The target is a bacterial small GTP-binding protein, or one domain of it: MIQKKICLLGGFAVGKTSLVRRFITDMFSEQYHTTIGVTIEKKTLLVADQDVTLMIWDLYGEDDFQKMRESYLRGSSGYILVADGMRRSTLDTAEALHRLAQATLGPVPFVLIVNKVDQVKEWEIDDATLARLRQQGWLVFTGSAKTGDGVPELFMQLTQTLLAAA

The starting binder is a nanobody, numbered sequentially along its chain: QVQLAETGGGLVQPGGARTLSCAASESLSSIQAMGWYRQAPGKPRELVAEINLFGNTYYGDSLKGRFTISRDNAANTVNLQMNNLAPEDTALYYCNAKAYRGRTLPMYWGQGTQVTVSS

Predicted structure:
């Protein structure tokens, strides 16, 4: 049994918890709560014929991140950056959180998901911006916690990356 | 080091089609993402298409649904089908791979293959 801690990082109302719940509801899972507003979910995946248990950390309330940065991030094998495609500023926040995570953890695998692709009329993050991030070497997904689009692939690709990094 | 070899470039008439192919020196299952970029004279390099390990595809802004990226695990190649080619598609097309090494995800590039669209 391989266990890997991953953290979700994202600004206000980007849908971090909804992404986790969408992914978790496809299989049996365990949920744990800490005294400081972190939810920990466990989900086991079969990847490359190996069972991998993800320990998925989700911190609600961005005010607590600054106070808890080291304890929230410590021991993470990777992280997911989450932005809301309807609000460009949430991508700026995700990029800032990326820099903080790198300063705390050093280089570890990460992926970005731009959530809410189901909200097509007011999409604020253009393809050129995402293409530039891909050209910088980022793995970038678009998806929706509401519809499930992109969610299984996000977690599977991160898990494959975490196995390769071991 | 992932080594990438592009084929399929050349001269094509407007309205024509062409398939570019990129062979990788490692199994596609060990490469997190592969894609195609292009650079026309005097312009910056731009994303054409990217396909990830699980088959999700992403396309650059200017393609208007004319290009399709796919992977062929048996041939160990990533292919770009280009349809209805126009002079603005004239460029040097580069294969790209993102493959994990240790704790980082470096990018690898091929040498490029020229596509020239002219009457």

The site spans strand residues around target L139, a helical face bearing R134 and Q135, another running from E153 to T161, and a loop around P109. All structures here are computed, and every statement about binding comes from evaluating those models rather than from measurement.

## Design 1: N56S + M107Q

With N56S in CDR2 and M107Q in CDR3, predicted binding is improved. Position 56 stays peripheral, grazing target E153. Methionine 107 lay against target Q135 and G137; glutamine keeps the G137 contact and hydrogen-bonds to the Q135 backbone, although binder K98 loses its bond to target W138. An amide plausibly suits this exposed backbone, but neither mutation is isolated. Both enter the current lead.

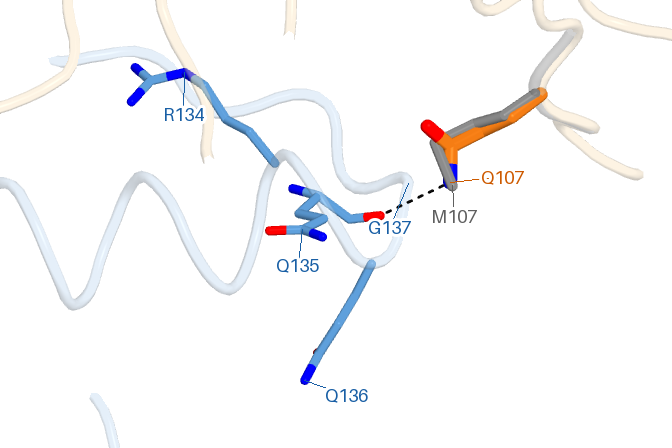
M107Q beside target R134 to G137, with the old side chain gray, the new one orange and target residues blue. Here and below, any dashes link polar atoms that lie close in one sampled model; the discussion ignores those that don't recur across predictions.

## Design 2: Y58S + G102D

Y58S in CDR2 and G102D in CDR3 sharply decrease predicted affinity. Y58 rested on target R134, while G102 only brushed target A165. No reliable binding pose emerges, so the loss cannot be traced to either mutation.

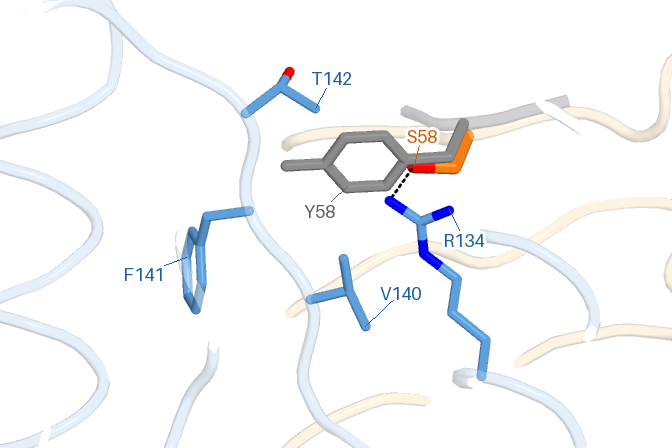
Y58S near target R134, F141 and T142.

## Design 3: F54L + Y100R

Combining F54L in CDR2 with Y100R in CDR3 reduces predicted binding. Leucine retains the contacts with target E153, M156 and Q157. Arginine reaches the backbone of target T161 and L162 but gives up the tyrosine's hydrogen bond to the target F110 backbone. Binder R103 also leaves target P107 and V108, which may outweigh the gains.

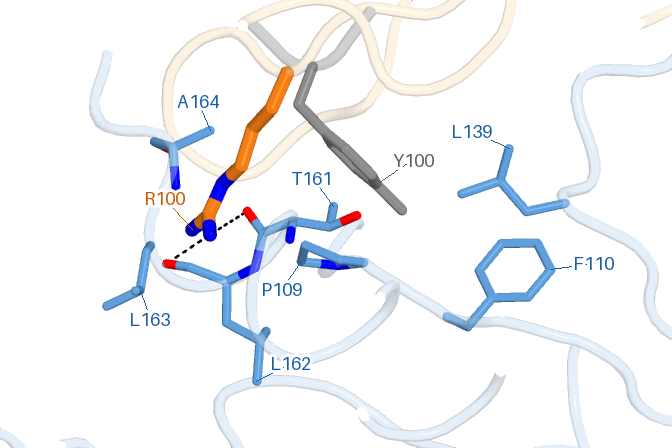
Y100R among target P109, F110, T161 and L162.

## Design 4: S56D

Predicted affinity decreases with S56D. Where serine was barely in contact, aspartate puts a negative charge beside target E153, making repulsion a likely cause. Binder L53 also slips off target Q160.

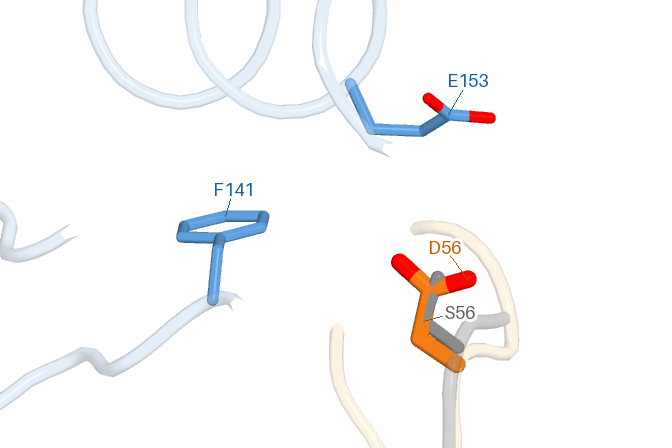
S56D beside target F141 and E153.

## Design 5: Y100S

Y100S reduces predicted binding. The tyrosine lay on target P109 and T161 and bonded to the F110 backbone; serine touches A164 instead, and binder R103 loses its packing against target P107. A short side chain apparently cannot bridge the target's loop and helix.

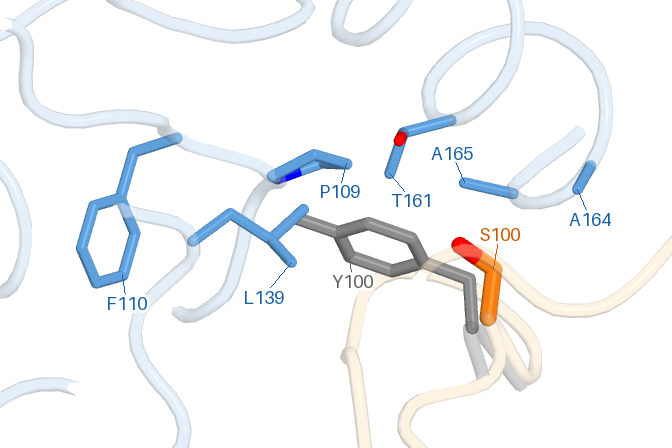
Y100S with target P109, F110, T161 and A164.

## Design 6: F54N + Y100W

For F54N + Y100W, predicted affinity decreases steeply. Asparagine keeps only target E153, abandoning M156 and Q157. Tryptophan still covers target P109 and T161 but misses the F110 bond, and neighbouring L53 and R103 of the binder lose contacts. Reduced nonpolar packing at 54 and a poorer fit at 100 could both contribute.

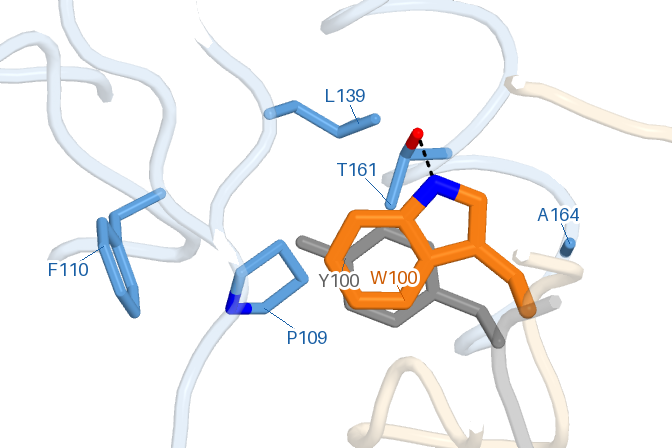
Y100W near target P109, F110 and T161.

## Design 7: L53V + Y100T

L53V in CDR2, together with Y100T, greatly reduces predicted binding. Valine still meets target Q160, whereas threonine trades target P109, F110 and T161 for A164 and A165. Binder Q32 shifts from target L139 toward Q160 and T161. The changes at 100 resemble those with serine, though valine may share responsibility.

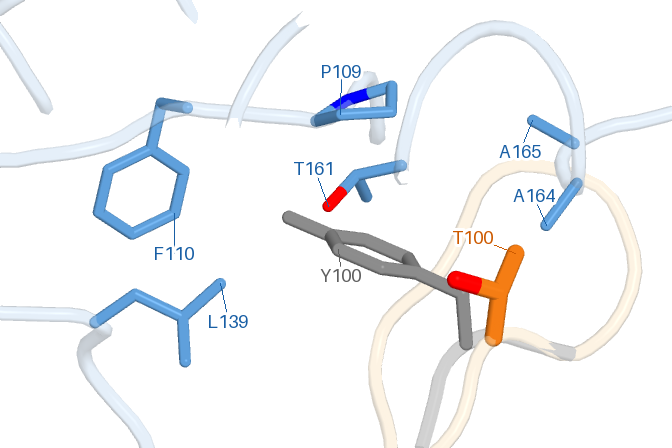
Y100T with target P109, T161, A164 and A165.

## Design 8: T104L

Predicted binding is reduced by T104L in CDR3. Both side chains lie against target P107, so the larger one finds no new partner. Binder R103 loses a hydrogen bond to the backbone of target L105, perhaps reflecting a disturbed CDR3.

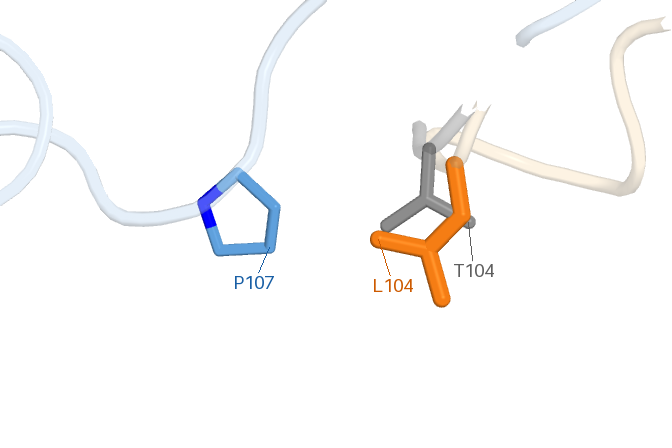
T104L beside target P107.

## Design 9: Y100K

Y100K decreases predicted affinity. Lysine bonds to the backbone of target T161, L162 and A164, at a helix end where positive charge is often welcome. Yet it leaves target P109 and F110, and binder R103 detaches from target P107. As with arginine, bonds to the helix seem a poor exchange for contact with the loop.

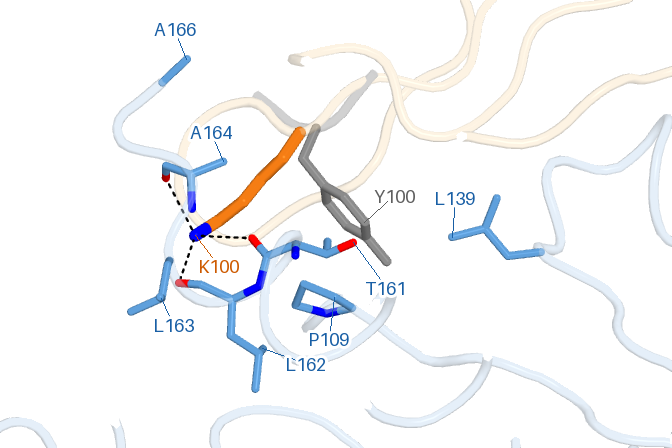
Y100K near target P109, T161, L162 and A164.

## Design 10: L105V

With L105V in CDR3, predicted binding is reduced. Leucine sits against target L139, a hydrophobic pairing that the shorter valine scarcely reaches. Binder R103 also loses target V108. Length appears to matter here as well as nonpolar character.

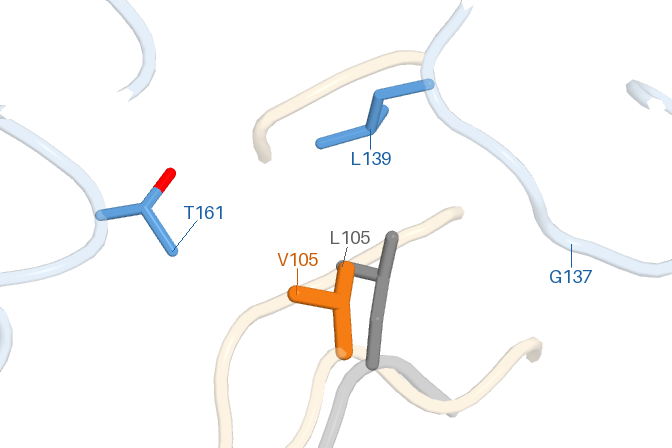
L105V facing target G137, L139 and T161.

## Design 11: N52Q

Predicted affinity increases with N52Q in CDR2. Asparagine only skimmed target F141 and Q157. Glutamine, one methylene longer, lies against F141 and hydrogen-bonds to the target V140 backbone. Binder Y58 gains contacts with target F141 and T142, including a backbone hydrogen bond, while binder E50 loses packing against target R134. The extra reach probably seats CDR2 on the strand, and this design becomes the current lead.

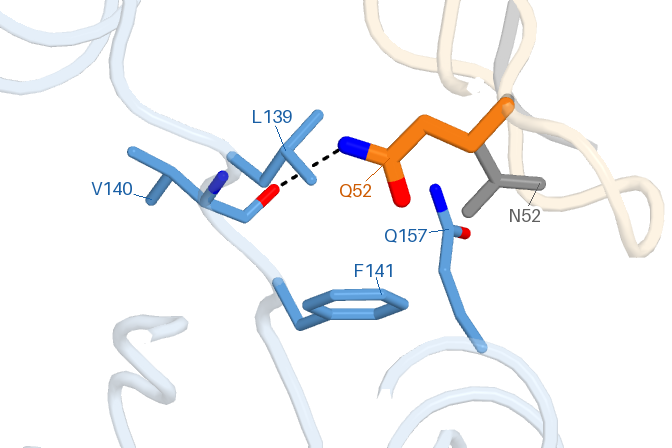
N52Q beside target V140, F141 and Q157.

## Design 12: S56W

S56W reduces predicted binding. Tryptophan spreads over target D149, G150 and E153, which serine left largely untouched. Covering acidic groups with a bulky ring may cost more in lost hydration than the packing returns.

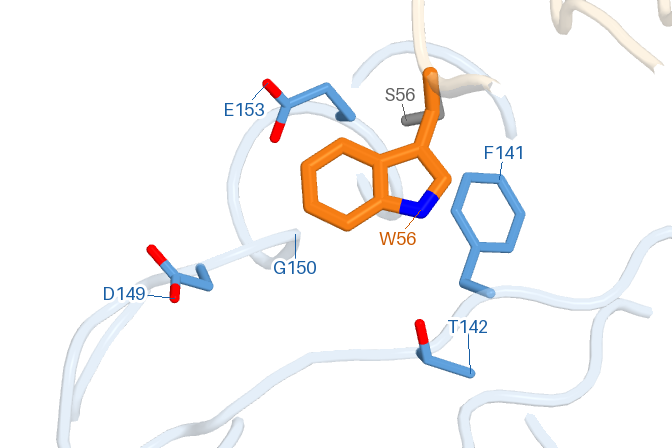
S56W near target D149, G150 and E153.

## Design 13: Y58T + L105Y

Predicted affinity decreases markedly for Y58T + L105Y. The mutations remove the ring lying on target R134, F141 and T142 and replace the leucine that meets target L139. The complex cannot be modelled with confidence, leaving their separate effects unknown.

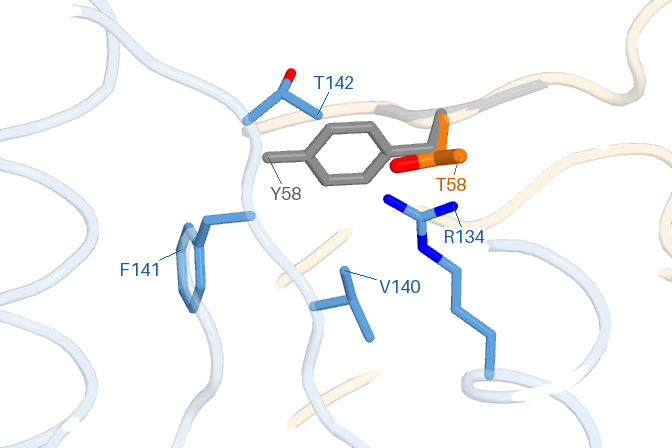
Y58T, laid onto the earlier design's pose, near target R134, F141 and T142.

## Design 14: S56H + G102F

Under S56H + G102F, predicted binding is strongly reduced. Histidine presses against target E153, and phenylalanine finds no stable partner where glycine grazed target A165. The contacts do not explain so large a loss; CDR3 may need glycine's backbone freedom, but that mutation is not isolated.

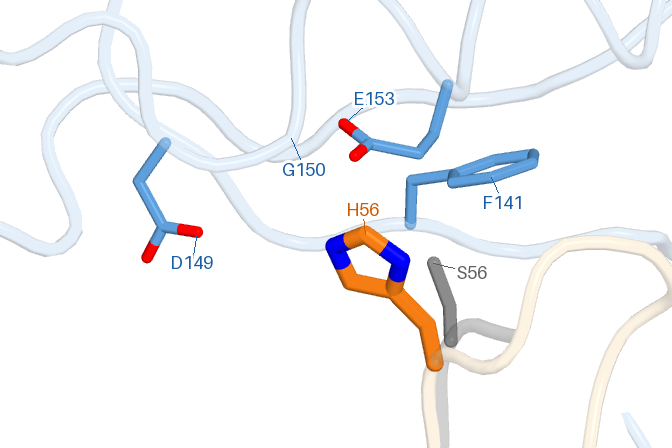
S56H near target F141, D149 and E153.

## Design 15: Y58A + Q107N

Y58A + Q107N brings a large decrease in predicted affinity. Alanine keeps target R134 but loses F141 and T142. Asparagine preserves the bond to the target Q135 backbone but no longer reaches G137, and binder Y37 loses its bond to the target R134 backbone. Either shortened side chain could loosen the interface.

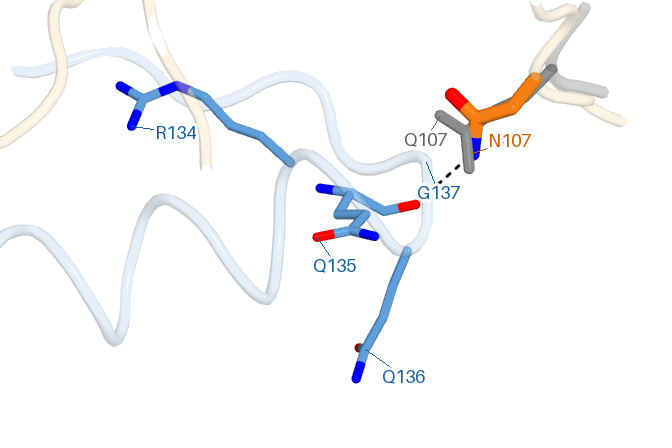
Q107N beside target R134, Q135 and G137.

## Design 16: F54W

Predicted binding is reduced with F54W. Tryptophan keeps target E153, M156 and Q157 and exchanges packing against Q160 for a hydrogen bond. These similar contacts offer no clear explanation, though the smaller ring may fit the helix better.

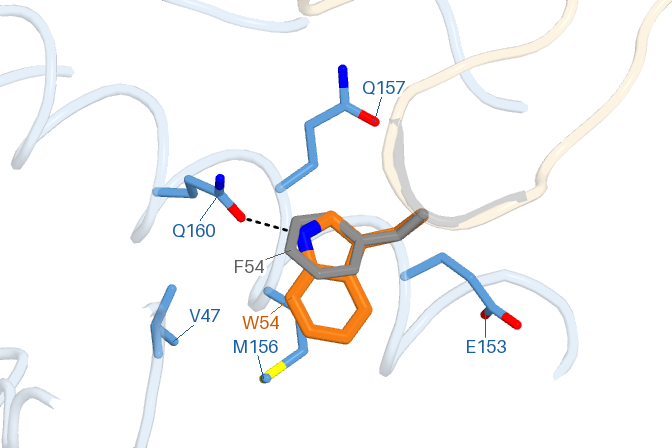
F54W against target E153, M156, Q157 and Q160.

## Design 17: Q52G

Q52G sharply decreases predicted affinity. Glycine forfeits the target V140 bond and F141 packing, and the binder shifts position. Binder Y58 leaves target F141, and binder Y37 loses its bonds to the target R134 and Q135 backbone. Glutamine thus appears to steady contacts well beyond its own.

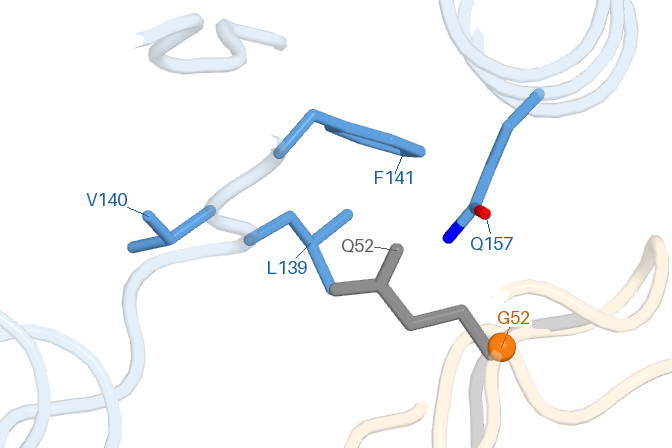
Q52G near target V140, F141 and Q157.

## Design 18: Y58K

With Y58K, predicted binding is greatly reduced, and no dependable pose is found. Lysine removes the ring that covered target R134, F141 and T142 and would place positive charge near R134. Since the neutral replacements also fared badly, albeit in pairs, loss of the tyrosine is the likely common cause.

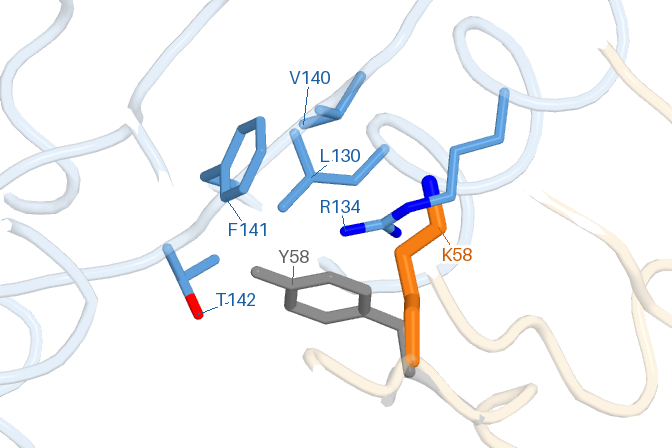
Y58K, laid onto the earlier design's pose, near target R134, F141 and T142.

## What the target wants

The best design is design 11, carrying N52Q + N56S + M107Q. Its interface is modelled with confidence, and predicted binding is greatly improved over the start: QVQLAETGGGLVQPGGARTLSCAASESLSSIQAMGWYRQAPGKPRELVAEIQLFGSTYYGDSLKGRFTISRDNAANTVNLQMNNLAPEDTALYYCNAKAYRGRTLPQYWGQGTQVTVSS

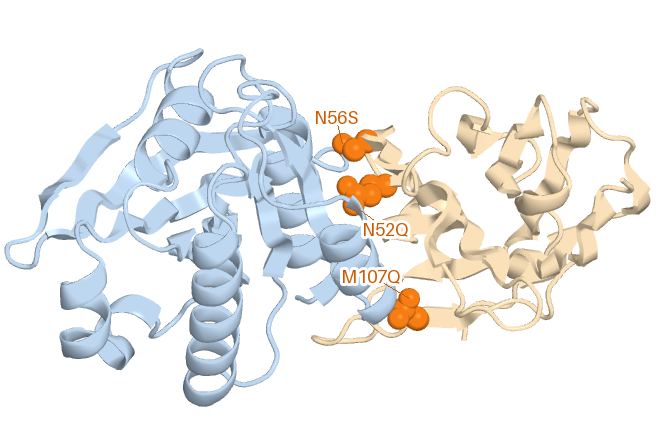
The final complex, with the target pale blue, the binder pale orange and side chains that differ from the start as orange spheres.

The predictions favor amides long enough to reach exposed target backbone: binder Q52 at target V140 and, with less direct evidence, binder Q107 at target Q135. They favor tyrosine at 58 across target R134, F141 and T142, phenylalanine at 54 on the helix around target M156, tyrosine at 100 between target P109 and T161, and leucine at 105 against target L139. Binder Q32, Y37, K98 and R103 add support, as does the salt bridge from binder E50 to target R134, though none was mutated.

At the margins, the models favor a small neutral residue at 56 and threonine at 104, and give no reason to replace G102. They argue against negative charge or bulk beside target E153, shortening the side chains at 52 or 105, and replacing either tyrosine at 58 or 100, even when the replacement makes new contacts.